The starting design is a 64-residue minibinder, made of an acidic N-terminal tail and two helices, modelled against a GNAT family N-acetyltransferase from Pantoea ananas.

Target sequence: MLFPTLLRVLCTMRNQRFHLVEVNESDWELLKKVRLSALKDSPLAFSATLNDALKYTEFEWRLRASGIHSNYFLAVQGVEPIGIVGGRLDSLDEYEVISMWVHSDYRGQGVSDLLMKKLKNFAIEKGYKRLKLSISTYNFKVINFYLKHDFRLVDPVYDEVDLECESIKMFWVRGK

Starting design: DAEFEDDDDEMSEENIIVIIPFIIKLIKRMIRRGNPNKKLIRNLFKQLGELLEQLAKLLSEDDD

The binder's first helix lies along a largely hydrophobic surface formed by target F140, I143, L147, L153, P156 and I168. Its second helix meets target T137 and Y138, while the tail extends past target R107 towards V97. All structures are computed, and each edit's effect is inferred from the predicted complex rather than measured. Every variant is made from the best design so far, called the reference, and compared with it.

## Variant 1

E10Q changes a tail residue that grazes target N144. R29S shortens a first-helix arginine that hydrogen-bonds to the target backbone at P156 and D159 and rests against C165. Predicted binding is reduced. The serine only brushes target P156, so the loss of arginine's reach and hydrogen bonds is the likelier cause, although the edits are not separated.

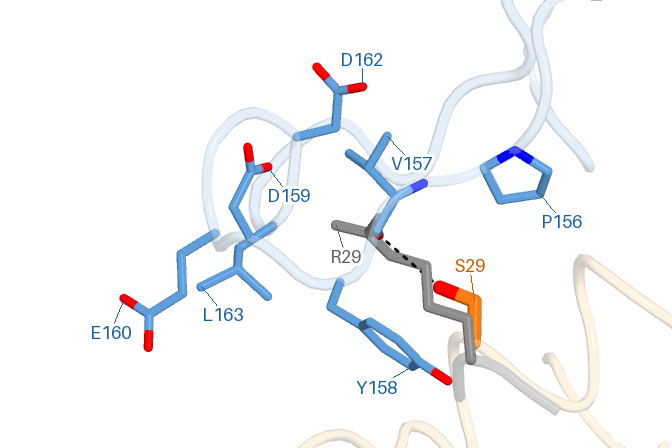
R29S beside target P156 and D159, with the old side chain in gray, the new in orange and target residues in blue. Here and below, any dashes link polar atoms that lie close in one sampled model; a bond that most other predictions lack is treated as absent in the text.

## Variant 2

A2H alters a tail contact with target V97, L133 and Y146. In the helices, I19Y replaces a residue against target F140, I143 and L147, R33M one against L163, and L44V one against T137. The calculation strongly disfavors the combination. The histidine gains hydrogen bonds, but the tyrosine loses target L147, and the methionine and valine shift to C165 and F140. Disturbed helix packing may outweigh the gains in the tail.

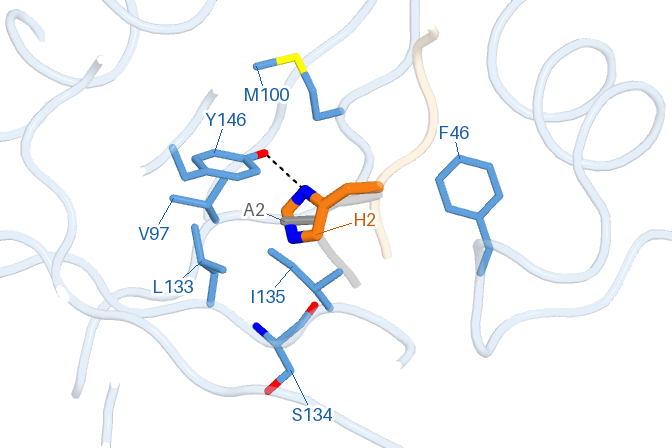
A2H among target V97, L133 and Y146.

## Variant 3

E10P places proline near target N144, and K25N replaces a first-helix lysine that pairs with target D155 and touches P156. This variant is predicted to bind worse. Short, neutral asparagine scarcely reaches target D155, which suggests that the salt bridge matters, though proline may also constrain the tail.

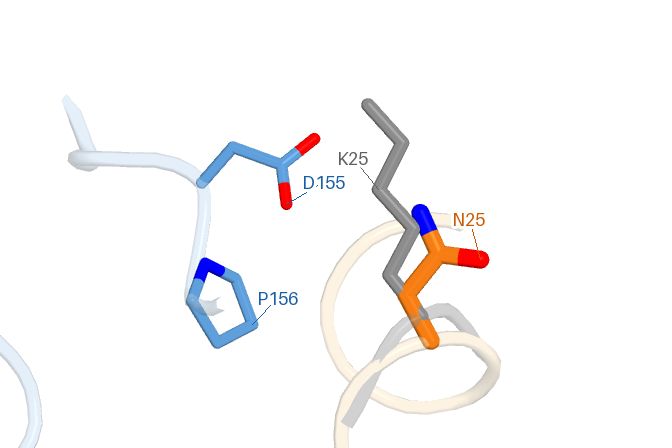
K25N beside target D155 and P156.

## Variant 4

E5D shortens a tail residue lying against target R107, while D6G removes a side chain hydrogen-bonded to target G108 and S112. Predicted binding is essentially unchanged. Both new residues make only glancing contact, so these polar interactions appear dispensable, perhaps because water substitutes for them. The starting design remains the reference.

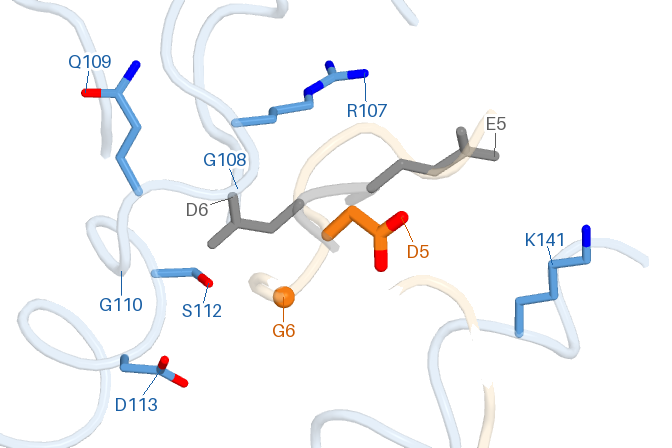
E5D and D6G near target R107, G108 and S112.

## Variant 5

A2V enlarges the alanine beside target V97, and I19M changes the contact with target F140, I143 and L147. R29Y replaces the arginine that bonds to the target backbone, and L40F a second-helix leucine against target T137 and Y138. Together they are predicted to be severely damaging. The tyrosine retains target P156 without the hydrogen bonds, while the valine loses a backbone bond to S134, the methionine loses L147 and the phenylalanine loses Y138. Any of these losses could contribute.

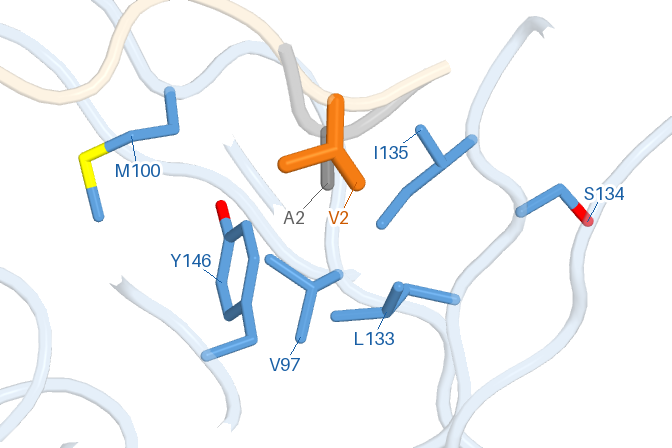
A2V near target V97, L133 and S134.

## Variant 6

F4Y adds a hydroxyl to the tail ring touching target F145. N43F replaces a second-helix asparagine with no stable target contact. Predicted binding is improved, and both edits enter the reference.

The tyrosine keeps target F145, adds M100 and V142, and bonds through its backbone to M100 and N139. The phenylalanine meets target Y138 and F140, while binder Q47 and E50 engage target K141. Covering more nonpolar surface plausibly helps, but neither edit can be credited alone.

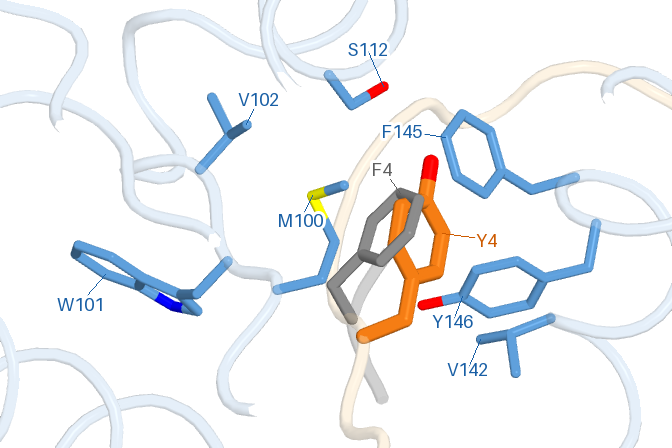
F4Y among target M100, V142 and F145.

## Variant 7

In the tail, E3D changes a residue against target A45 and F46, Y4M one against M100, V142 and F145, and D6Q one bonded to S112. I23M alters a first-helix contact with target F140. The set is predicted to be tolerated, without gain, and is not retained. Binder M4 still touches target M100, and binder M23 still touches F140, so flexible hydrophobic replacements may suffice at both sites.

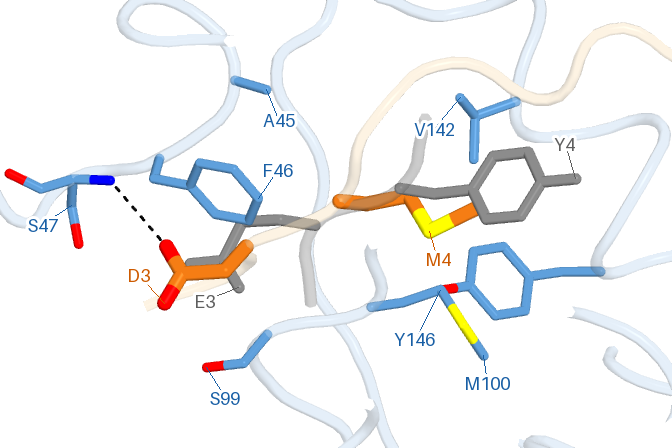
E3D and Y4M near target F46, S99 and M100.

## Variant 8

D7S removes a tail charge close to the similarly charged target D113. F22Q replaces the first-helix ring seated among target I143, L153, P156 and I168. Predicted binding falls sharply. The variant cannot be placed reliably, leaving its contacts unknown. Since relieving charge repulsion should do little harm, a polar amide in the hydrophobic site is the stronger suspect.

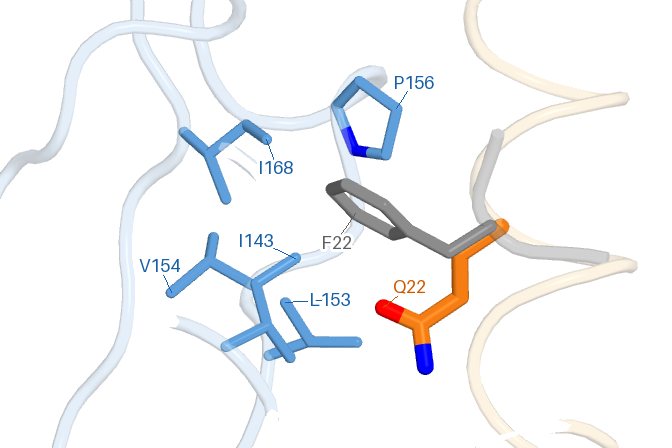
F22Q near target I143, L153, P156 and I168, with the variant superimposed on the reference pose.

## Variant 9

E3N changes the glutamate beside target A45 and F46, and E5K reverses a charge paired with target R107. I19A trims the contact with target F140, I143 and L147, while L26Y replaces a first-helix leucine against P156, C165 and I168. The calculation disfavors this variant. The asparagine and tyrosine form new hydrogen bonds, but the salt bridge disappears, the alanine reaches only target F140, and the tyrosine loses I168. Thinner hydrophobic packing is one possible explanation.

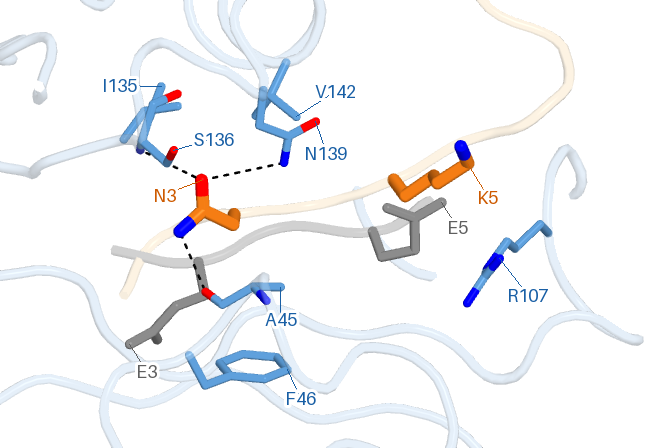
E3N and E5K near target A45, R107 and N139.

## Variant 10

E3M and E10H replace tail glutamates near target A45 and N144, respectively. I23W enlarges the residue on target F140, and L40R puts a charge where leucine meets target T137 and Y138. The result is predicted to bind much worse. Contacts at the edited tail positions persist, but the tryptophan spreads to target T137 and I168, and the arginine leaves Y138. Binder I19 loses target F140 and binder L26 loses I168, suggesting that the added bulk displaces neighbors.

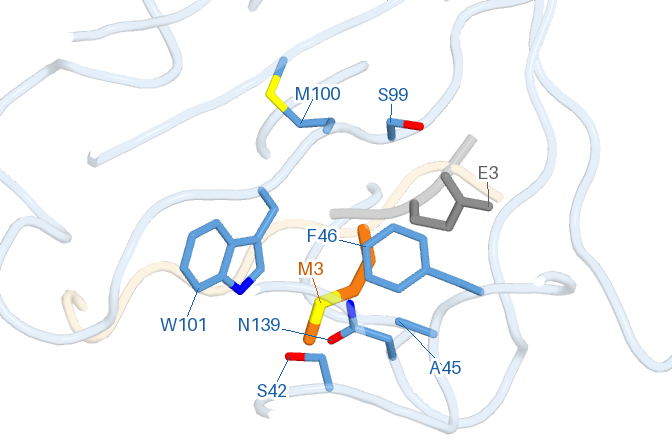
E3M beside target A45, F46 and M100.

## Variant 11

I23L changes the branching of the side chain on target F140, and L40Y replaces the leucine on target T137 and Y138. Predicted binding is greatly reduced. Both positions keep their partners, and the tyrosine adds a hydrogen bond to target T137, yet binder L26 loses target C165 and I168. The altered shapes may prevent the helices from seating together.

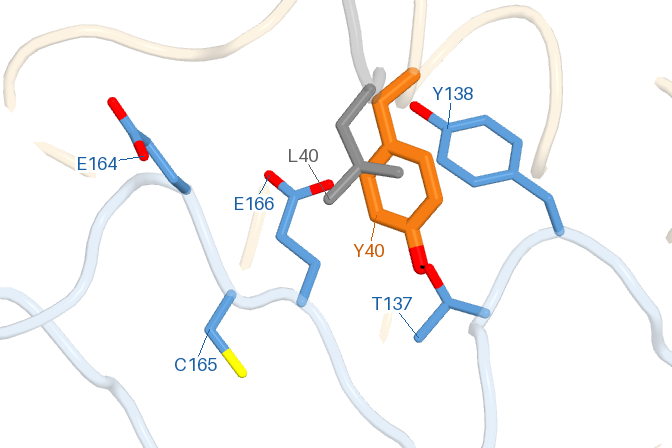
L40Y beside target T137, Y138 and E166.

## Variant 12

E5R reverses the charge paired with target R107, and F22Y adds a hydroxyl to the ring among target I143, L153, P156 and I168. The calculation finds little difference, and the reference stands. The arginine hardly engages target R107, implying that this salt bridge is expendable. The tyrosine keeps most of the packing and bonds to the backbone of target V154, consistent with a site suited to aromatic rings.

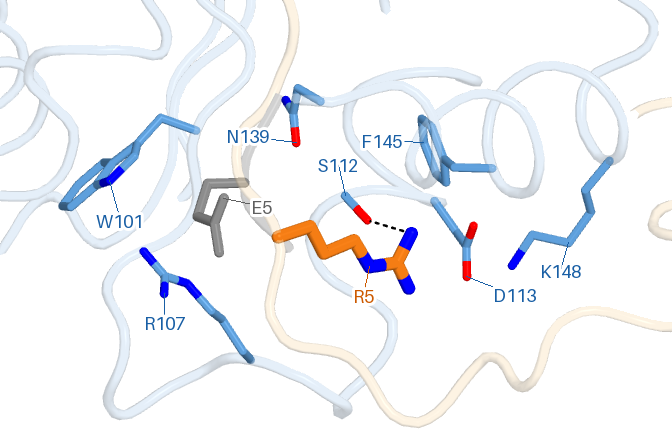
E5R near target R107, S112 and D113.

## Variant 13

Y4R replaces the ring on target M100, V142 and F145, and D6E lengthens the residue bonded to target S112. L26M changes the contact with target P156, C165 and I168, and F43E replaces the ring on Y138 and F140. These edits are predicted to be highly damaging. The methionine keeps its partners, whereas the arginine retains only a backbone bond, binder E6 loses target S112, and binder E43 loses target F140. Charged groups probably substitute poorly for rings on these nonpolar surfaces.

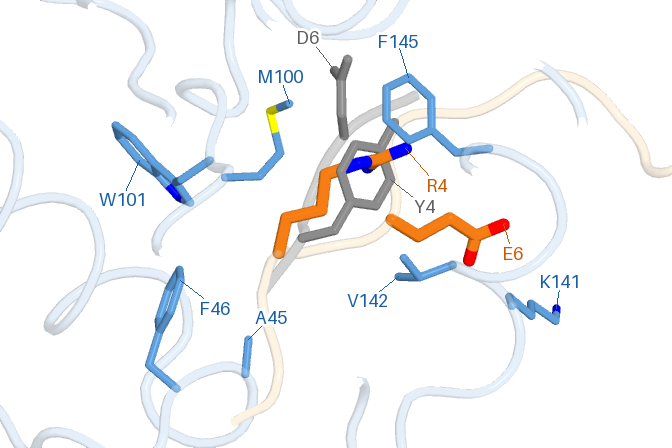
Y4R and D6E near target M100, V142 and F145.

## Variant 14

A2K replaces the alanine against target V97 and L133, and E5F the glutamate paired with target R107. I19M changes the residue on target F140, I143 and L147, and I23A shrinks its neighbor on F140. The calculation favors this variant, which becomes the reference with all four edits.

The lysine has no persistent contact, but the phenylalanine settles on target M100 and V142. The methionine adds target N144, and the alanine retains F140, which binder L26 and L44 now also reach. New tail packing and a closer helix fit may both contribute. I19M also occurs in the disfavored variant 5, so its own value is unresolved.

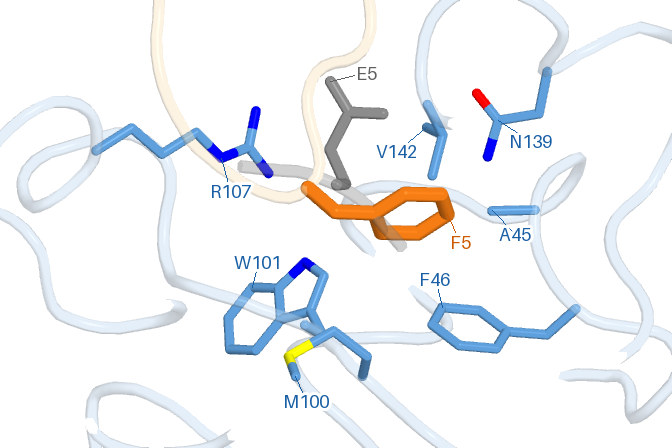
E5F near target M100, R107 and V142.

## Variant 15

M11P replaces a tail residue touching target K141 and N144, and L26M the leucine on target F140, P156, C165 and I168. Predicted binding stays about level, and neither edit is kept. The proline retains target N144, while the methionine keeps C165 and I168 and exchanges its other partners for T137. Its similar hydrophobic character probably permits the swap.

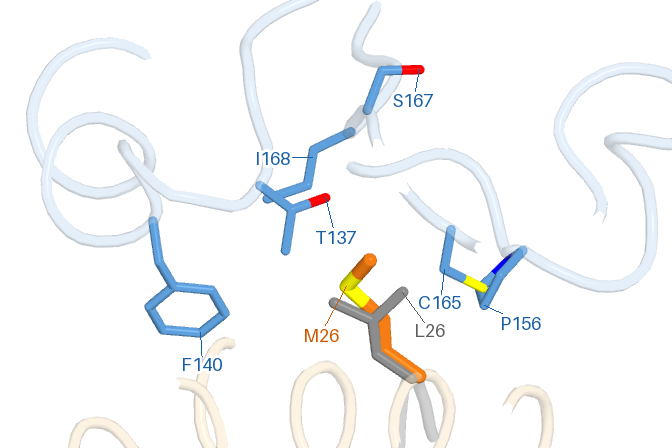
L26M among target T137, C165 and I168.

## Variant 16

F22Q replaces the ring among target I143, L153, P156 and I168, and L26M again changes the adjacent leucine on F140, P156, C165 and I168. The pair is predicted to bind far worse. The glutamine touches only target F140 and L153, and binder R29 loses its packing against target P156 and its bond to D159. Because L26M is tolerated in variant 15, loss of the ring is the probable cause, in agreement with variant 8.

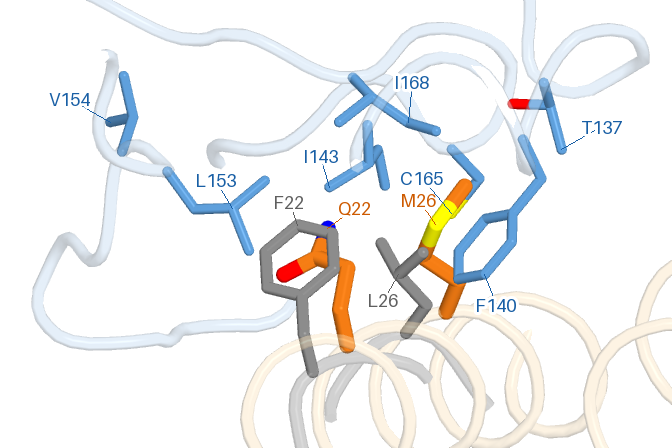
F22Q and L26M near target F140, L153 and I168.

## The resulting design

Variant 14 is the best design overall, carrying A2K, F4Y, E5F, I19M, I23A and N43F. Its interface is confidently modelled, and it is predicted to bind far better than the starting design.

Final sequence: DKEYFDDDDEMSEENIIVMIPFAIKLIKRMIRRGNPNKKLIRFLFKQLGELLEQLAKLLSEDDD

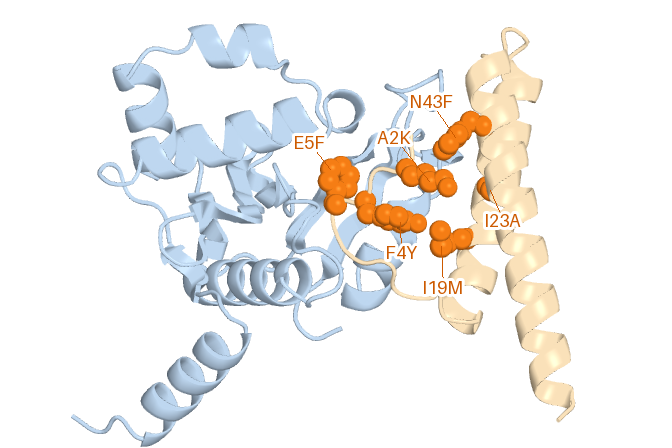
The final complex, with the target in pale blue, the binder in pale orange and side chains that differ from the start as orange spheres.

The predictions favor a hydrophobic first-helix face anchored by phenylalanine or tyrosine at binder position 22, against target L153, P156 and I168. Around it they favor isoleucine or methionine at 19 and leucine or methionine at 26, with alanine sufficient at 23. At the edge, binder K25 supplies a charge for target D155, and binder R29 reaches the target backbone at P156 and D159.

On the second helix, the favored designs keep L40 and add F43 beside target Y138. In the tail they carry aromatic residues at 4 and 5, although the ring at 5 takes over target M100 and V142 in the final model. Polar contacts from binder positions 5 and 6 appear optional.

Most edits come in groups, so the cautions are inferences. The predictions argue against glutamine at binder position 22, losing the basic residues at 25 and 29, and introducing charges at 4 and 43. They also disfavor variants with alanine or tyrosine at 19, tyrosine at 26, tryptophan at 23, or an aromatic residue or arginine in place of L40.